The target was a fungal thioredoxin peroxidase: MRSLRLGAKRFSVLSARRIAVGDAIPSAQLSKRGPGDTVDIAERVKAGKHLIVGVPGAFSPACSASHVPGYLVAWKTLHDKGVEGIHVVAVNDAFVTSAWAQSLGAEGSLEILADPAGEFTRAIDMEFDASKFFGNPRSKRYAMLVEDGRVKKIFLEPDSTGLDVSRAEEVARNI

The starting binder was a nanobody of 113 residues: DVQLQASGGGSVQAGGSLRLSCVASQNLSSLGYMGWYRQVPGSQRERVALIYEDLTNYAGSVEGRFTISRDNAKNSIYLQMNNLKPEDSAVYYCRAMSGGDYWGQGTQVTVSS

Co-folded model of the target and the binder:
């Protein structure tokens, strides 16, 4: 079983291969309103222009008070620039993300999706060790412009959780 | 701690207009995103409108009829509600999302047919 051990070692090396401009969005099941209500993020973004916005956690202060509300108020500006959908992804269960979406009033402007096992977040190499604050690994803060299923631009916060290059105002100015 | 005082609710006939006001205890420049939510008994609060600087977002059910605005000198945001419908009857809450999550006490809007 050398290939499985090498596979695990290579899997660790593969997880260091961060998603880059030109890459296809990997297939992953994300949850909307409950565990059984899933969508494939790759299918969601395979046609047209989209934003995928990664956040460290639902209900956390920066996510709830600034980052995601910024995309709500910028929605029309982004839509006028051709963005057909804005998909917020958090490493949380769907019950938490569904309640969060309701609290923000996200319906009709942006979609909040749960990545409860962190599958998508690891597949694009956006996971970081947030155990001290969140108790488990979480998503780095980022925004990705996706066109026809492929990454066109990445706005990755250099310190994982800051709110600068990935804020809606900055993204809107640079797309 | 941010305090928000909402006012301007009342009763009006369908097709009428009302203007809601929300006064903040701090300069609006020190607050983040602000907005109006509404709640019908037995339902969760729903977004009506959000504002940040010159950017706005409206629920589809009110777009074209409602206008959110702000006046930094008066530390206030407003909701101008035109062509009101019975479906707009609700308690309207002002909200500020600035490092925390702050709500006003609400103001009742009642639209009769």

The site centered on a target helix bearing P69, G70, L72 and V73, with A65, S66 and E169 nearby. The nanobody's three binding loops, CDR1, CDR2 and CDR3, covered this largely nonpolar patch, while its framework met the target stretch from Q102 to S109. Residues are numbered sequentially along each chain, without an antibody numbering scheme. All structures were computer models, and all binding outcomes were predicted from them rather than measured.

Each mutant was built from and compared with the reference, meaning the best design so far, initially the starting nanobody.

## Mutant 1: position 33

The first mutation was Y to A at position 33 in CDR1. The tyrosine had rested against target S66, P69, G70 and V73 and hydrogen-bonded to E169.

Predicted affinity was lower, and the reference stood. The mutant could not be placed confidently on the target, but a methyl group probably could not replace the ring's broad contact or its hydrogen bond.

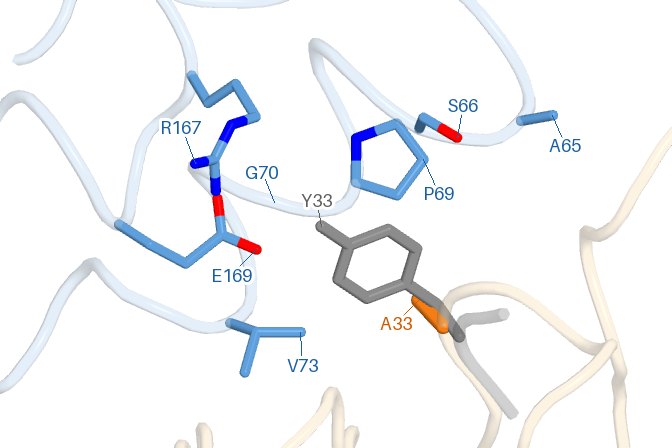
Y to A at position 33, with the old side chain gray, the new one orange and target residues, including P69, V73 and E169, blue. Each close-up shows one of several predicted models, with close polar atoms joined by dashes; a bond that most other predictions lack is treated as absent in the text.

## Mutant 2: positions 52 and 97

This mutant combined Y to L at position 52 in CDR2 with M to F at position 97 in CDR3. The tyrosine had touched target V73 and E169, and the methionine target A65 and P69.

The pair lowered predicted affinity and was discarded. No reliable complex emerged, and this mutant alone could not show which mutation was responsible.

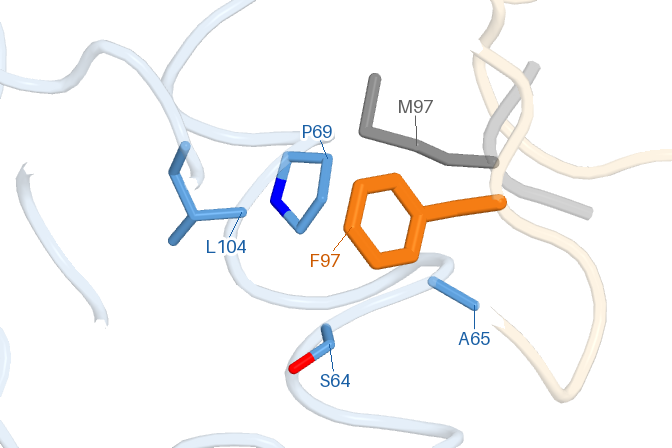
M to F at position 97, beside target A65, P69 and L104.

## Mutant 3: position 97

Next, M to F at position 97 was made alone, replacing the methionine that lay against target A65 and P69.

Predicted affinity was much higher, and this mutant became the reference. Binder F97 touched the same residues, and framework Q44 gained a hydrogen bond to target Q102. The rigid, flat ring probably covered the nonpolar patch better than flexible methionine. This also implicated the leucine at binder position 52 in the previous loss.

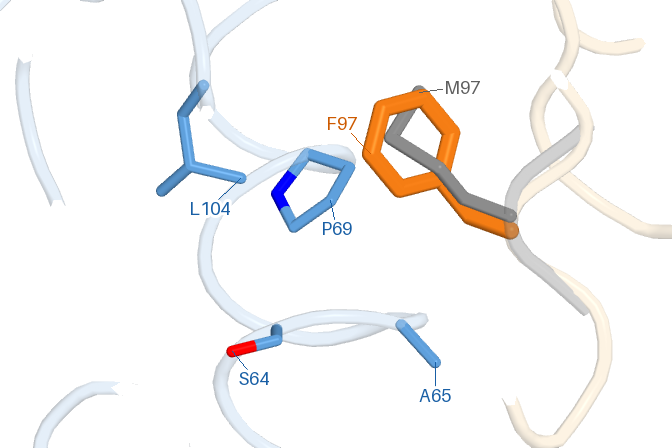
M to F at position 97, with target S64, A65, P69 and L104.

## Mutant 4: position 97

The mutation F to L at position 97 put a branched aliphatic group where the ring had met target A65 and P69.

Predicted affinity fell sharply, so phenylalanine stayed. Leucine reached only target P69, while binder Y52 lost contact with target E169 and binder L55 with target A74. Hydrophobicity apparently needed the appropriate reach and shape.

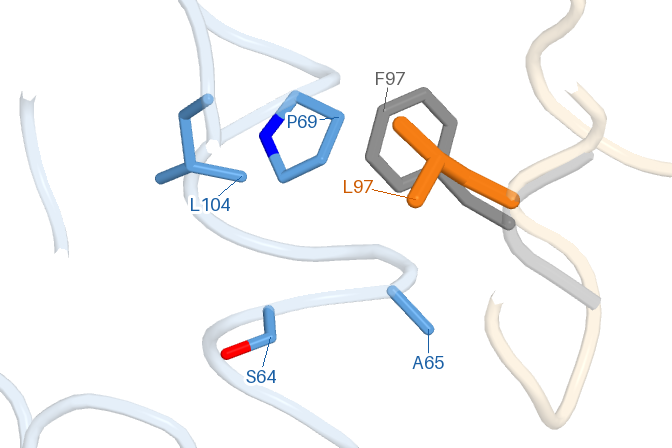
F to L at position 97, near target A65 and P69.

## Mutant 5: positions 56 and 99

Here T to F at position 56 in CDR2 accompanied G to S at position 99 in CDR3. The threonine had only grazed target V73, and the glycine target A65.

With higher predicted affinity, the double mutant became the reference. Binder F56 brushed target V73 and K76, and binder S99 made no lasting contact. These faint contacts did not explain the gain, and neither mutation could be credited separately.

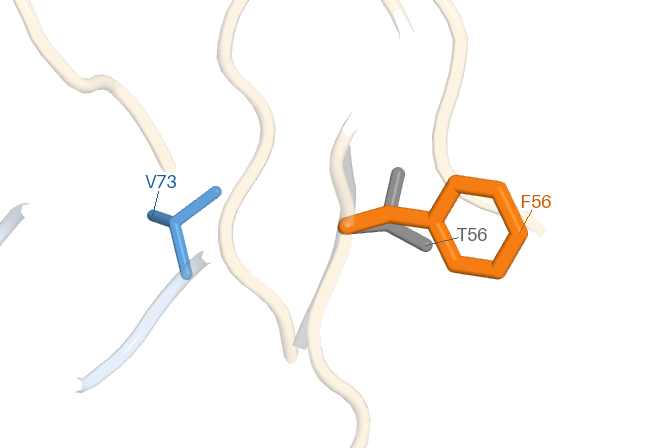
T to F at position 56, beside target V73.

## Mutant 6: position 97

With F to N at position 97, a small polar amide replaced the ring lying on target A65 and P69.

The result was a much lower predicted affinity, and the reference was kept. The binding geometry was uncertain. Asparagine likely offered too little nonpolar surface, and alanine and proline side chains could not satisfy its hydrogen-bonding groups.

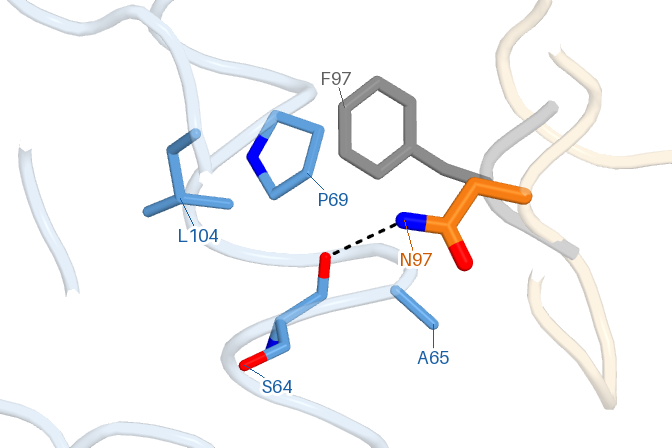
F to N at position 97, near target A65 and P69.

## Mutant 7: positions 33 and 52

Two tyrosines changed together: Y to L at position 33 and Y to S at position 52. Both had contacted target V73 and E169, and the first also S66, P69 and G70.

Predicted affinity dropped, and both tyrosines were retained. Binder L33 kept only target P69 and V73, and binder S52 only target V73. Reduced coverage and the loss of contact with target E169 plausibly contributed, though each mutation's share was unknown.

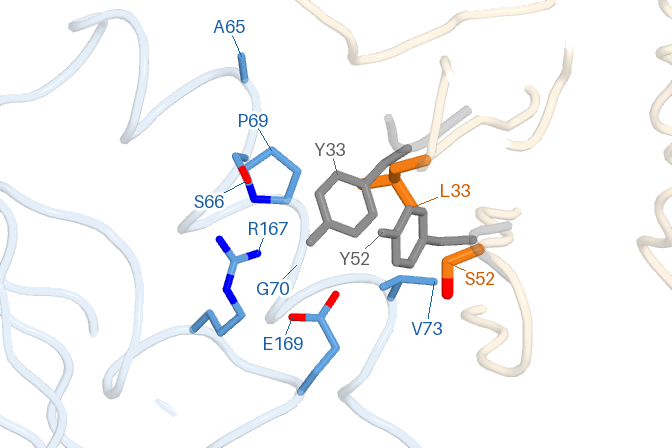
Y to L at position 33 and Y to S at position 52, with target P69, V73 and E169.

## Mutant 8: position 32

The mutation G to K at position 32 added a long, positively charged side chain in CDR1, where glycine had made no persistent contact with the target.

Predicted affinity rose greatly, making this the new reference. Binder K32 formed a salt bridge with target E169, although it also approached the positive charge of target R167. The attraction apparently outweighed the repulsion.

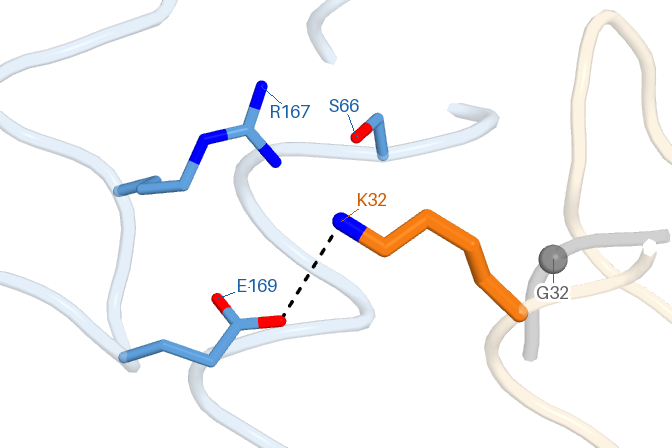
G to K at position 32, with target S66, R167 and E169.

## Mutant 9: positions 50 and 52

In CDR2, L to V at position 50 was paired with Y to T at position 52. The leucine had lain against target L72 and V73, and the tyrosine against target V73 and E169.

This mutant had lower predicted affinity and was set aside. Valine kept both contacts, but threonine kept only target V73. Although binder R47 gained contact with target L72, several interactions present in the current reference disappeared: the packing of binder Y33 against target E169, that of binder L55 against target T77, and a backbone hydrogen bond between binder F56 and target V73. The shorter side chains may have changed how the loops sat.

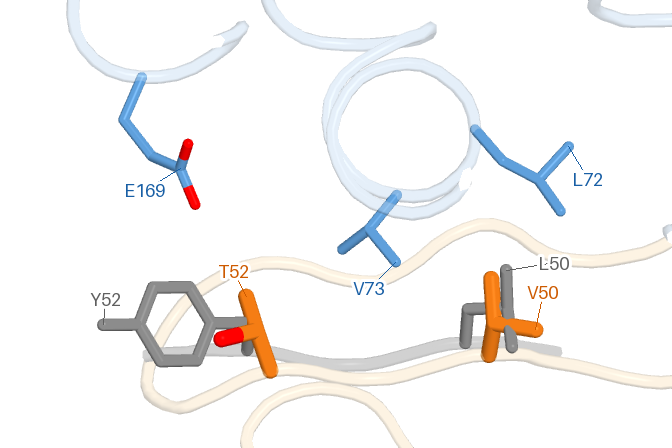
L to V at position 50 and Y to T at position 52, with target L72, V73 and E169.

## Mutant 10: position 97

The mutation F to G at position 97 removed the side chain that had covered target A65 and P69.

Predicted affinity was far lower, leaving the reference unchanged. Modeling gave no dependable arrangement of the two proteins. Glycine presumably left the patch uncovered and made CDR3 more flexible.

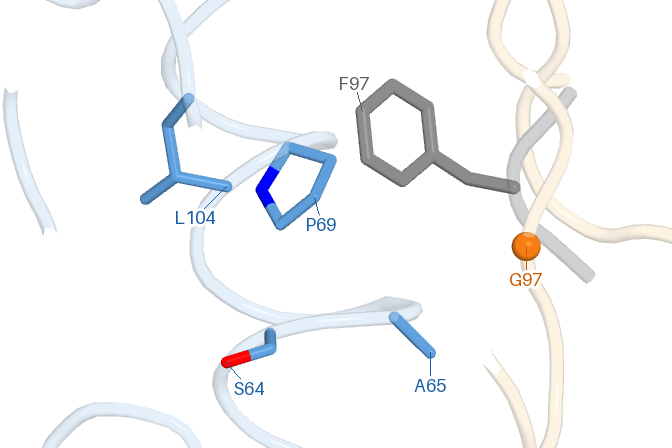
F to G at position 97, near target A65 and P69.

## Mutant 11: position 51

This mutant carried I to P at position 51, a CDR2 residue that had made only glancing contact with target V73.

A steep fall in predicted affinity ruled it out. Proline brushed the same residue, and binder N57 gained contact with target W75, so the contacts did not account for the loss. Proline restricts the backbone and lacks an amide hydrogen, which may have strained the strand leading into the loop.

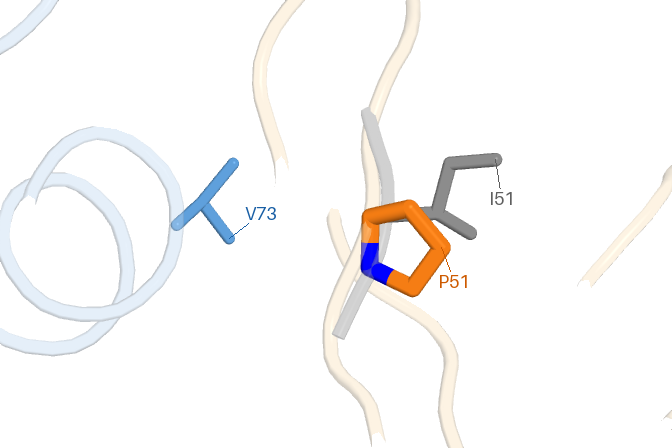
I to P at position 51, beside target V73.

## Mutant 12: position 97

The mutation F to Y at position 97 added a hydroxyl to the ring resting on target A65 and P69.

Predicted affinity was much lower, and phenylalanine remained. Tyrosine preserved both contacts, but binder L55 lost target T77, and binder F56 lost its backbone hydrogen bond to target V73 and its contact with K76. The hydroxyl may have been costly to bury or may have nudged the nanobody out of position.

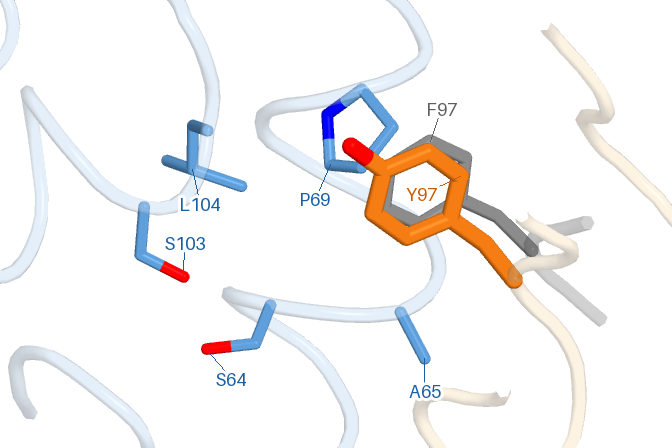
F to Y at position 97, with target A65, P69, S103 and L104.

## Mutant 13: position 97

With F to M at position 97, the starting residue replaced the ring on target A65 and P69.

The reversion lowered predicted affinity and was not kept. Methionine touched both residues, but packing was lost between binder Y33 and target E169 and between binder L55 and target T77, along with the backbone hydrogen bond of binder F56. The ring's advantage thus persisted in the newer background, probably through a better fit.

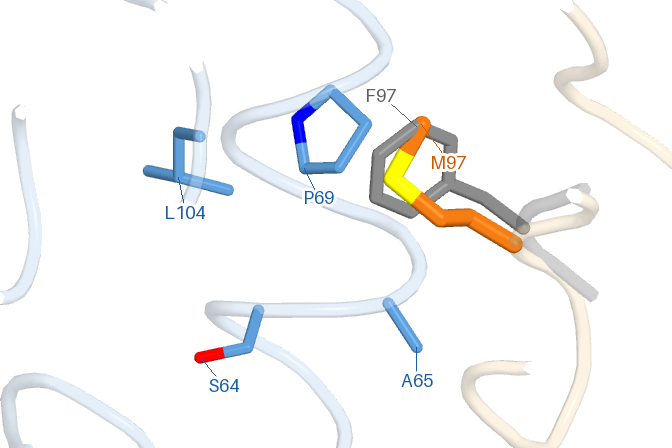
F to M at position 97, near target A65 and P69.

## Mutant 14: positions 52 and 56

This mutant joined Y to N at position 52 with F to T at position 56. The tyrosine had touched target V73 and E169. The phenylalanine had lain against target K76 and shared a backbone hydrogen bond with V73.

Predicted affinity declined, and the reference held. Binder N52 retained only target V73, which the threonine merely grazed, and binder Y33 no longer packed against target E169. Thinner contact along the helix was a likely cause, but the two effects could not be separated.

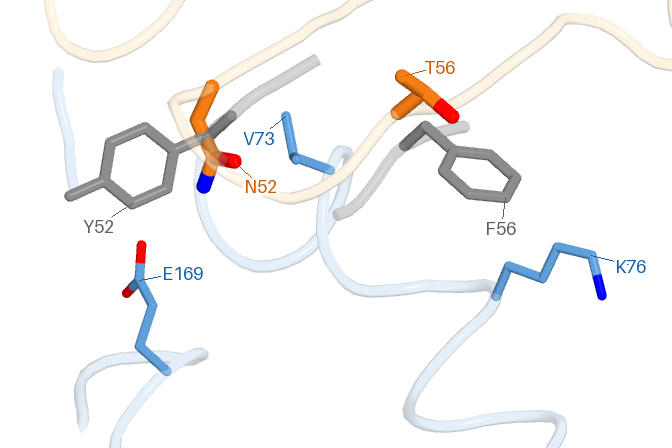
Y to N at position 52 and F to T at position 56, with target V73, K76 and E169.

## Mutant 15: positions 33 and 57

Here Y to D at position 33 came with N to Q at position 57 in CDR2. The tyrosine had covered target S66, P69, G70, V73 and E169, hydrogen-bonding to the last. The asparagine had touched target L72 and hydrogen-bonded to its backbone and to target S109.

Predicted affinity fell far below that of the reference, and neither mutation was kept. No trustworthy complex was obtained. Aspartate may have repelled target E169, and the longer glutamine may have misaligned the hydrogen bonds.

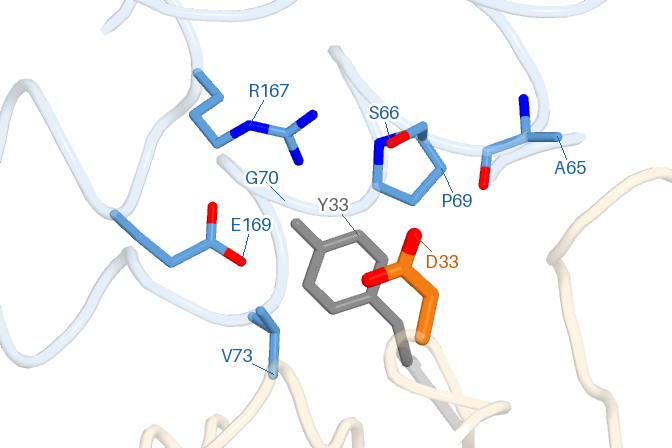
Y to D at position 33, overlaid on the reference's pose, with target P69, V73, R167 and E169.

## The resulting design

The best design was mutant 8, with a predicted affinity much higher than that of the starting nanobody and a confidently modeled interface. It carried G to K at position 32, T to F at position 56, M to F at position 97 and G to S at position 99.

Its sequence was: DVQLQASGGGSVQAGGSLRLSCVASQNLSSLKYMGWYRQVPGSQRERVALIYEDLFNYAGSVEGRFTISRDNAKNSIYLQMNNLKPEDSAVYYCRAFSSGDYWGQGTQVTVSS

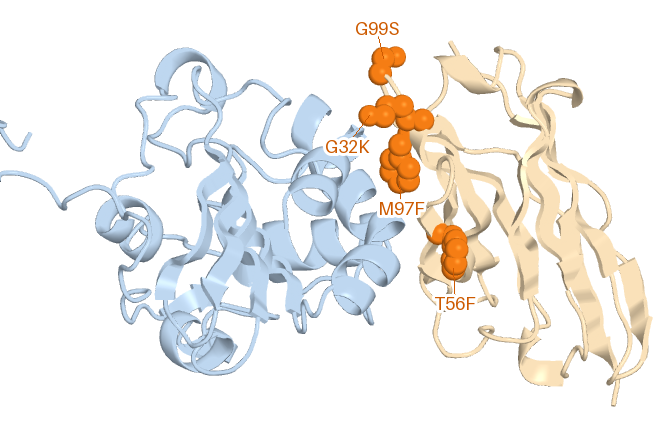
The whole final complex, with the target pale blue, the binder pale orange and side chains that differ from the start as orange spheres.

The predictions favored phenylalanine at binder position 97, over target A65 and P69, and lysine at binder position 32, within reach of target E169. They also favored keeping tyrosine at binder positions 33 and 52, spanning target V73 and E169, although position 52 was only changed alongside others. Binder F56 and S99 were supported only as a pair.

The rest of the modeled interface used nonpolar binder L50 and L55 against the central helix, with binder N57 supplying hydrogen bonds. Binder Y37, R45, R47 and R95, none of them varied, hydrogen-bonded to the target stretch from Q102 to S109.

The predictions disfavored smaller, more flexible or more polar residues at binder position 97, even tyrosine. They likewise argued against shrinking the tyrosines at positions 33 and 52, and against proline at position 51.